Design review: a helical minibinder against a Bacilli cyclodeaminase/cyclohydrolase family protein

The target is a cyclodeaminase/cyclohydrolase family protein from Bacilli, and the sequence used here may be a single domain of it. The family includes enzymes of folate metabolism.

Target sequence: MHAESARLQESLLAAIDKDTEAFNLVSAVFDMPKETEEDKAARREAMQNALKEATKSPYGMMEDILAALQTTQKAVGKSNTNAASDLGVAALNLKAGLQGAWLNVLINLSGVKDEAFVADYRSKGEELLQKGCSLADEIYQEILKVV

The site is mostly helical. Its nonpolar residues include L12, I16, F23, V26, F30, M61, I65, L87, A90 and L94, and charged ones sit among them: E10, D17, D19, D31, R43 and D86. The loops add M1, K34, K78, S79 and N80.

The binder is a 94-residue minibinder that meets this site with its second and third helices. In the starting design, L34, F35 and L38 on the second helix pack against the target's nonpolar residues, while K29 pairs with D86. On the third helix, F69 packs around F30, and R80 and K84 reach T20 and D17.

Starting design: QLPSGLGAMLAALARPLRSSDDDDDFRIKLIAALFDLLAFLSSMFSRLVRLALADDDDGSDDEEKRREFKEMRKELREIRKLLKDFLKALRRRQ

A model of the two together, with the target as the first chain:
Amino acid sequence: MHAESARLQESLLAAIDKDTEAFNLVSAVFDMPKETEEDKAARREAMQNALKEATKSPYGMMEDILAALQTTQKAVGKSNTNAASDLGVAALNLKAGLQGAWLNVLINLSGVKDEAFVADYRSKGEELLQKGCSLADEIYQEILKVV
Amino acid sequence: QLPSGLGAMLAALARPLRSSDDDDDFRIKLIAALFDLLAFLSSMFSRLVRLALADDDDGSDDEEKRREFKEMRKELREIRKLLKDFLKALRRRQ
């Protein structure tokens, strides 16, 4: 339990850094010159790169949230009744975070011109969404039986 | 407006820990709430991404967007520091 919790904590710390890096890439585009056609082309390329990184960050959160749901599921059978509701609350929060991260993936993908990148992340993200939502619902229903 | 998970996290911080199993479940709940909060903060960032995509023109829109990005960057840096400090403090209680 402690090793898995520590891994999730490190994943969350890394996710915070990755989100900040993606934000910095987008913010930096506003500092780029836009006077010439060469300038404008460089800005468009930089924005496409920043949008891809901005997509990868919430996608990575979806992966981390699925892993957290799997950890939460393992904990369900080991909890005493005083702590069981904590795992139900965790499942609900992770589901909300999963769905929120998916919306962020979709928003950022809408600006990406690389069609292969878009198709790849739509496919992978929908799979994570379906798995994570199903697992979260299963955990919550199991907790309702014992509280 | 804060995500519902933040409220649950703050309430949980007021509870004394009773056993190692309770500590594990408590940590799972806190980490889950922090993932939800991070997704919420990322949605604010996504709004600024949409603003950046809409503007290739000169003018006050660029200045306002640049100021808005600077303010958001400062706020995210401060919140990130608080979250990282909190996570490190949580680890010390192990």
């Amino acid at each position: 339990m402690h090793a898995e919790s520590a891994r999730l904590q490190e994943s969350l710390l890394a996710a915070i850094d990755k989100d900040t890096e993606a934000f910095n890439l987008v913010s930096a585009v506003f500092d780029m010159p836009k006077e010439t056609e060469e300038d404008k082309a460089a800005r468009r390329e930089a924005m496409q790169n920043a949008l891809k990184e901005a997509t990868k960050s919430p996608y990575g959160m979806m992966e981390d949230i699925l892993a957290a749901l799997q950890t939460t599921q393992k904990a369900v059978g080991k909890s005493n009744t005083n702590a069981a509701s904590d795992l139900g609350v965790a499942a609900l929060n992770l589901k909300a975070g999963l769905q929120g991260a998916w919306l962020n993936v979709l928003i950022n993908l809408s600006g990406v011109k690389d069609e292969a990148f878009v198709a790849d992340y739509r496919s992978k993200g929908e799979e994570l969404l379906q798995k994570g939502c199903s697992l979260a619902d299963e955990i919550y229903q199991e907790i309702l039986k014992v509280v | 407006q804060l995500p519902s998970g933040l409220g649950a996290m703050l309430a949980a911080l007021a509870r004394p820990l009773r056993s190692s199993d309770d500590d594990d479940d408590f940590r799972i709940k806190l980490i889950a709430a922090l993932f939800d909060l991070l997704a919420f903060l990322s949605s604010m960032f996504s709004r600024l991404v949409r603003l950046a995509l809409a503007d290739d023109d000169d003018g006050s829109d660029d200045e306002e967007k640049r100021r808005e990005f600077k303010e958001m960057r400062k706020e995210l840096r401060e919140i990130r520091k608080l979250l990282k400090d909190f996570l490190k403090a949580l680890r010390r209680r192990q």

Nobody has measured binding here; the structures and the effects described below all come from a structure prediction model.

The first mutant carries F26H, on the binder's second helix. F26 sits at the edge of the interface, with only slight contact to the target's D86. The F26H mutation is predicted to spare affinity for the target, so the parent stays as it is. H26 keeps the same marginal contact, and R73 gains a salt bridge with the target's D31. A residue that touches so little probably has little to lose.

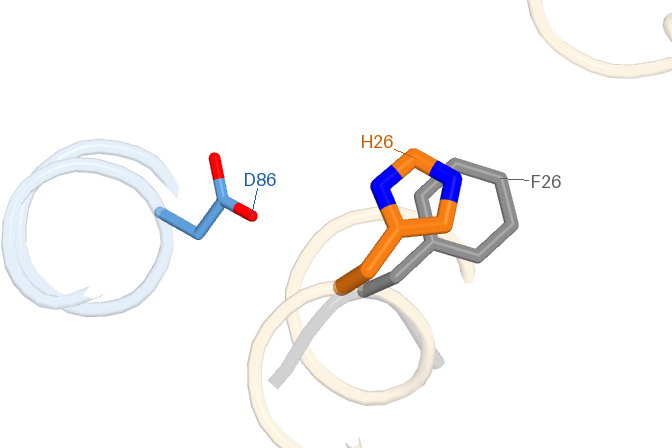
Close-up of F26H beside the target's D86, with the old side chain in gray, the new one in orange and the target in blue. Each close-up shows one of several predicted models, with close polar atoms joined by dashes; the text follows the consensus of the predictions, so the two can differ.

The next mutant is L34K, in the middle of the second helix, where L34 packs on the target's L12. Predicted binding by the L34K variant trails that of the parent by a wide margin, and the edit is dropped. The model finds no reliable placement for the mutant, so there are no new contacts to read. The likely reason is that a charged lysine is a poor partner for a nonpolar leucine.

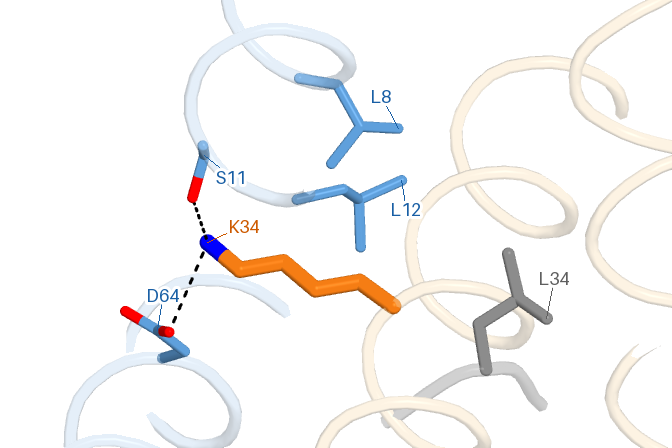
L34K, with the target's L8, S11, L12 and D64.

Three edits come together next: I28T, K29E and R73H. In the parent, I28 packs on the target's L87, K29 packs on D86 and V89 and forms a salt bridge with D86, and R73 packs on F23. The model suggests that the trio leaves affinity for the target lower than before, and the parent is kept. No dependable pose emerges. K29E sets a negative charge where a positive one had paired with D86, which may contribute, but the edits are not separated.

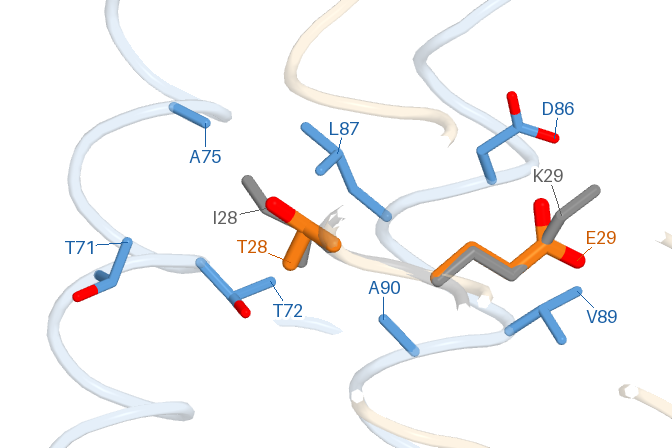
I28T and K29E, with the target's T71, T72, A75, D86, L87, V89 and A90.

The next mutant combines A39L, L48Y, L53Y and D57E. A39 makes a backbone hydrogen bond to the target's N104, L48 packs on F23, L53 packs on M47, and D57 has no steady contact. Predicted binding verdict for the four edits in the binder: worsened. The parent stands. The mutant's pose is too uncertain to interpret. Three of the edits enlarge side chains at the interface, so crowding is a reasonable suspicion, though none can be singled out.

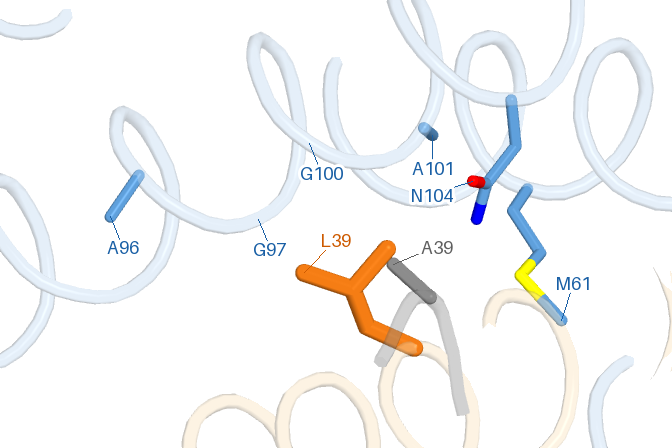
A39L, with the target's M61, A96, G97, G100, A101 and N104.

D36T, F69W and R91S follow. D36 lies near the target's N93, A96 and G97 with little contact, F69 packs on F23, V26, S27 and F30, and R91 forms a salt bridge with E10. The combined mutation is predicted to spare affinity for the target, and the parent is unchanged. T36 now hydrogen-bonds to the backbone of N93 and packs on A96 and G97, while W69 keeps only S27 and F30, and S91 loses the salt bridge. Gains and losses may offset each other.

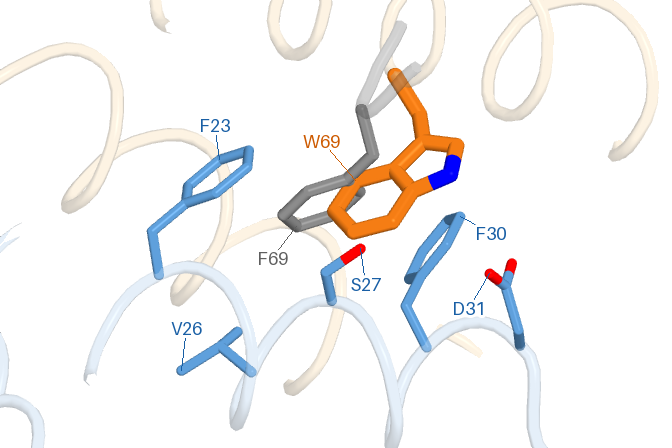
F69W, with the target's F23, V26, S27, F30 and D31.

The next mutant holds S42A, R80N and L83Q. S42 hydrogen-bonds to the target's D19 and N104, R80 packs on I16 and T20 and hydrogen-bonds to T20, and L83 makes a light contact with I16. Predicted binding by this variant falls far behind that of the parent, which is retained. Its contacts cannot be read with any certainty. S42A removes a hydrogen-bonding group and L83Q puts a polar one beside I16; either could hurt, and the mutant does not say which does.

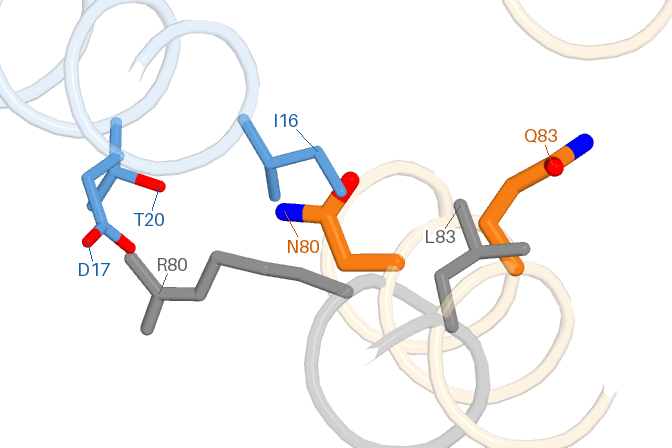
R80N and L83Q, with the target's I16, D17 and T20.

L83R then tests that third-helix position alone, replacing the leucine that lies lightly against the target's I16. The model suggests that L83R leaves affinity for the target lower than before, so L83 stays. Again the new side chain has no trustworthy placement. Charge next to a nonpolar isoleucine is the simplest explanation.

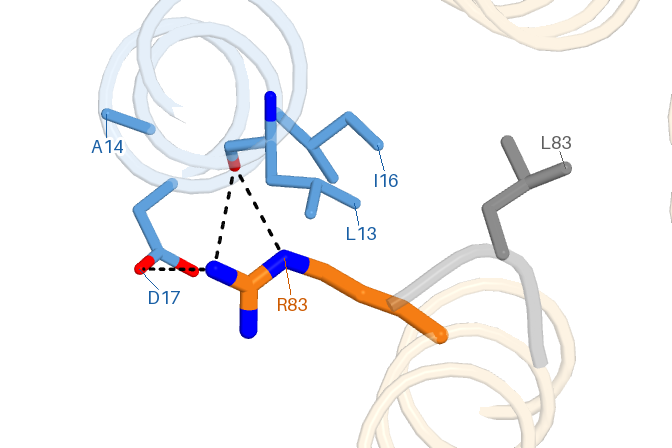
L83R, with the target's L13, A14, I16 and D17.

A32I is also a lone edit. A32, on the second helix, packs on the target's A90 and L94. Predicted binding verdict, A32I in the binder: worsened. The alanine is kept. The mutant gives no clear contacts. Since isoleucine is just as nonpolar as alanine but larger, the inference is that space is short here.

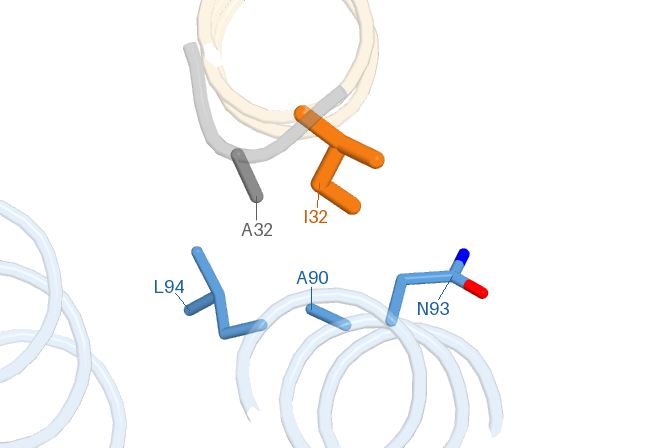
A32I, with the target's A90, N93 and L94.

D24S, I31F and L87M are tried together. D24 sits close to the target's H2 with slight contact, I31 packs on L8, and L87 packs on L12 and L13 and makes a backbone hydrogen bond to Q9. The triple mutation is predicted to compromise affinity for the target, and the parent carries on. The pose is unresolved, and with three edits at once the contacts do not explain the loss.

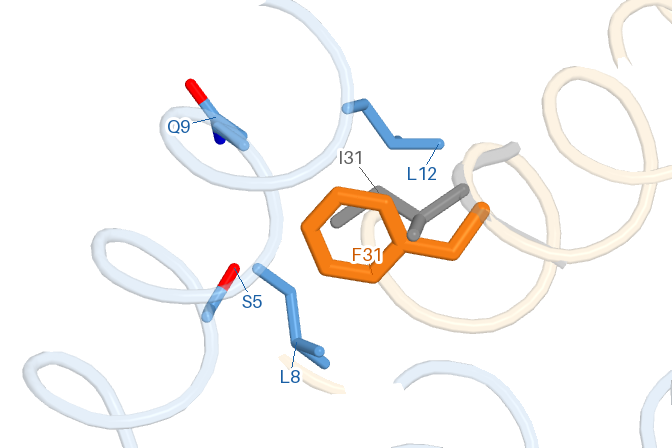
I31F, with the target's S5, L8, Q9 and L12.

L76Y changes one residue on the third helix, where L76 packs on the target's F23. Predicted binding by the L76Y variant surpasses that of the parent, and Y76 is carried forward in a new parent. Y76 still packs on F23 and adds a hydrogen bond to D19. Elsewhere S42 now packs on M61, while D62 loses its salt bridge with K34. Tyrosine probably suits this spot because it is both aromatic and able to hydrogen-bond.

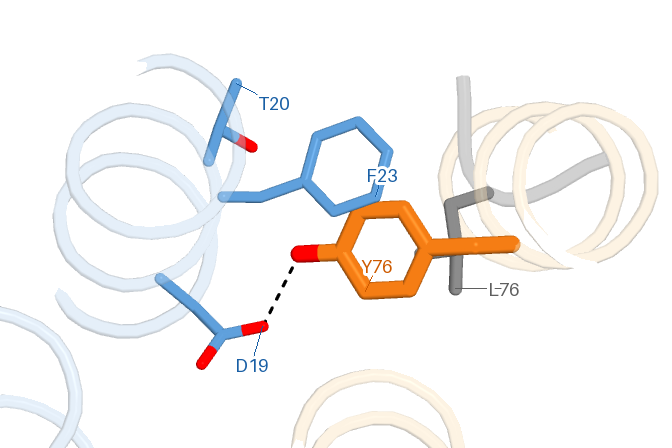
L76Y, with the target's D19, T20 and F23.

On that parent come A32Y, L48W, F69N and R77E. A32 packs on the target's A90 and L94, L48 on F23, F69 on F30 and R77 on F23. The model suggests that the four edits leave affinity for the target far lower than before, and all are dropped. Yet Y32 gains packing on A68 and T72 and hydrogen bonds to both, W48 spreads over F23, V26, S27 and F30, and N69 still touches F30. E77 nearly loses F23, and D25 no longer packs on A83 or L87. These contacts do not account for so large a fall.

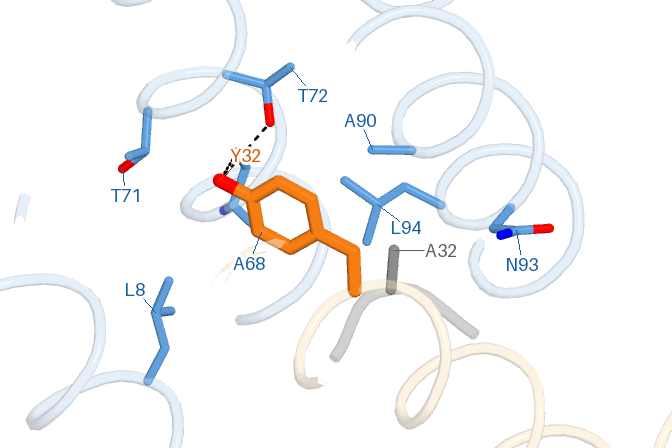
A32Y, with the target's L8, A68, T71, T72, A90, N93 and L94.

I28F, K29T and K84E come next. I28 packs on the target's L87, K29 packs on D86 and V89 and pairs with D86, and K84 packs on I16 and pairs with D17. Predicted binding verdict for this trio in the binder: worsened. The parent holds. F28 packs widely, on M1, E4, S5, L8, T71 and A90, and T29 hydrogen-bonds to the backbone of D86. However, both salt bridges are gone, and E84 sits near D17 with the same charge, a plausible cost that the extra packing does not repay.

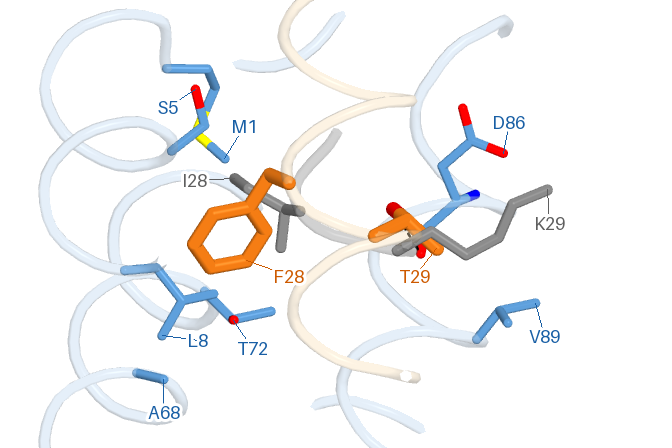
I28F and K29T, with the target's M1, S5, L8, A68, T72, D86 and V89.

F35W, R73L and Y76R form the next mutant. F35 packs on the target's L12, D64, I65 and L94; R73 packs on F23, hydrogen-bonds to S27 and pairs with D31; Y76 packs on F23 and hydrogen-bonds to D19. The combined mutation is predicted to compromise affinity for the target, so none of it is kept. W35 adds S11, A15 and M61 to its contacts, and L73 stays on F23. R76 forms a salt bridge with D19 but gives up F23, and that lost aromatic packing may matter.

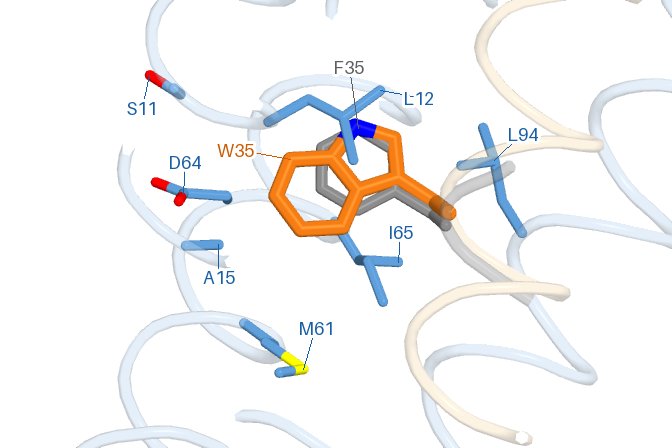
F35W, with the target's S11, L12, A15, M61, D64, I65 and L94.

The next mutant has D24L, D25A, R73K and R91Q. D24 packs on the target's H2 and hydrogen-bonds to S5, D25 hydrogen-bonds to S79 and packs on A83 and L87, R73 keeps the contacts just described, and R91 pairs with E10. Predicted binding by this variant surpasses that of the parent, and all four edits enter the new parent. L24 still packs on H2, A25 on A83 and L87, and K73 on F23, though the named polar contacts go. Nonpolar side chains may simply suit the packing at 24 and 25 better.

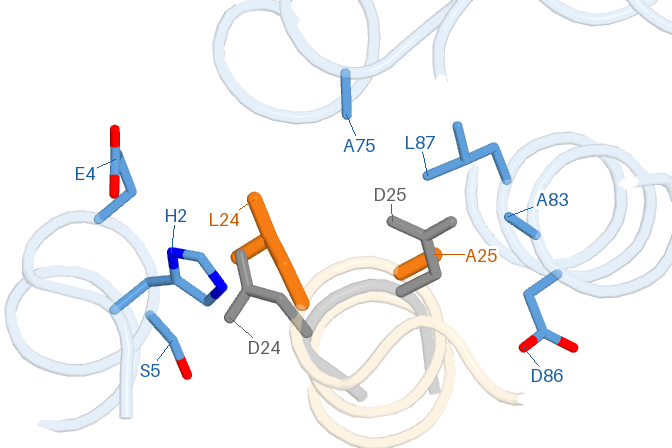
D24L and D25A, with the target's H2, E4, S5, A75, A83, D86 and L87.

F45A, L53I, D55Y and Q94N follow. F45 packs on the target's A22, F23, V26 and A54, L53 on M47, and D55 on F30 with salt bridges to K34 and R43; Q94 has no steady contact. The model suggests that the four edits leave affinity for the target higher than before, and they become part of the parent. A45 gives up nearly all its packing, and I53 keeps M47. Y55 packs on F30 and K34, and its backbone hydrogen-bonds to K34; N94 packs on M1 and hydrogen-bonds to Q9. An aromatic ring beside F30 may help offset the loss at 45.

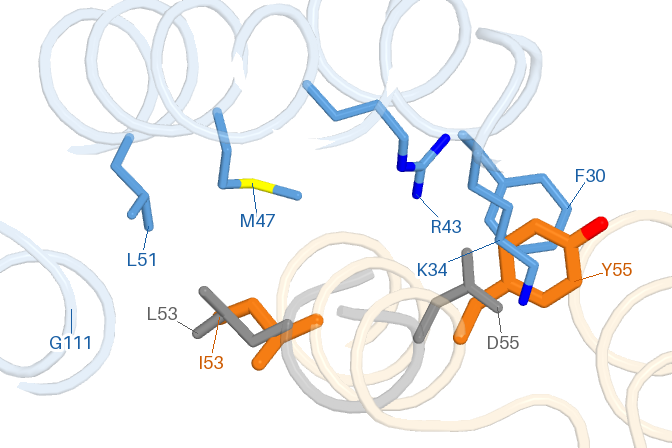
L53I and D55Y, with the target's F30, K34, R43, M47, L51 and G111.

I28L, A52V and L87V are made together. I28 packs on the target's T72 and L87, A52 lies near V26, F30, R43 and M47 with little contact, and L87 packs on Q9, L12 and L13. Predicted binding verdict for these edits in the binder: improved. All three are adopted. L28 packs on T71 and T72, V52 now packs on V29, F30 and M47, and V87 keeps its partners. The larger nonpolar side chain at 52 is a likely contributor, but it is not isolated.

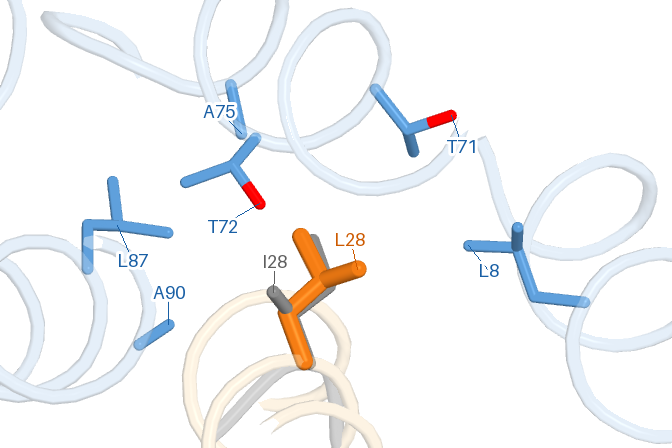
I28L, with the target's L8, T71, T72, A75, L87 and A90.

This last parent is the best design overall, with predicted binding far better than that of the start.

Best design: QLPSGLGAMLAALARPLRSSDDDLAFRLKLIAALFDLLAFLSSMASRLVRLVIAYDDDGSDDEEKRREFKEMKKEYREIRKLLKDFVKALQRRN

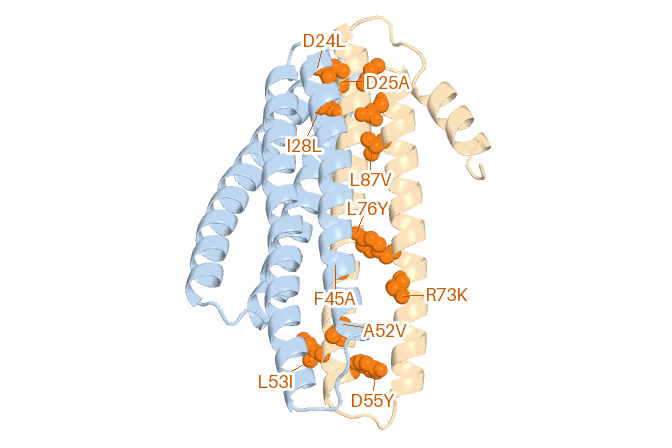
The whole complex, with the target in pale blue, the binder in pale orange and the side chains that differ from the start as orange spheres.

What this target wants, as far as the predictions favor anything, is a nonpolar second helix with well-placed charges around it. Position 34 should stay nonpolar against L12, and 83 nonpolar beside I16; lysine and arginine, tried there alone, are both predicted to hurt. Position 32 favors a small alanine against A90 and L94. Position 76 favors tyrosine, which serves F23 and D19 together.

The other lessons rest on grouped edits and are less certain. Lysines at 29 and 84 look worth keeping opposite D86 and D17, since every mutant that loses them fares worse. Leucine at 24 and 28, alanine at 25, valine at 52 and tyrosine at 55 all arrive in improved groups. The arginine at 91 seems dispensable despite its salt bridge with E10, and so does the phenylalanine at 45. Avoid charge against the nonpolar patches, acidic residues facing D17 or D86, and extra bulk at 32. Nor is a longer list of contacts a safe guide: several mutants gain packing and are still predicted to bind less well.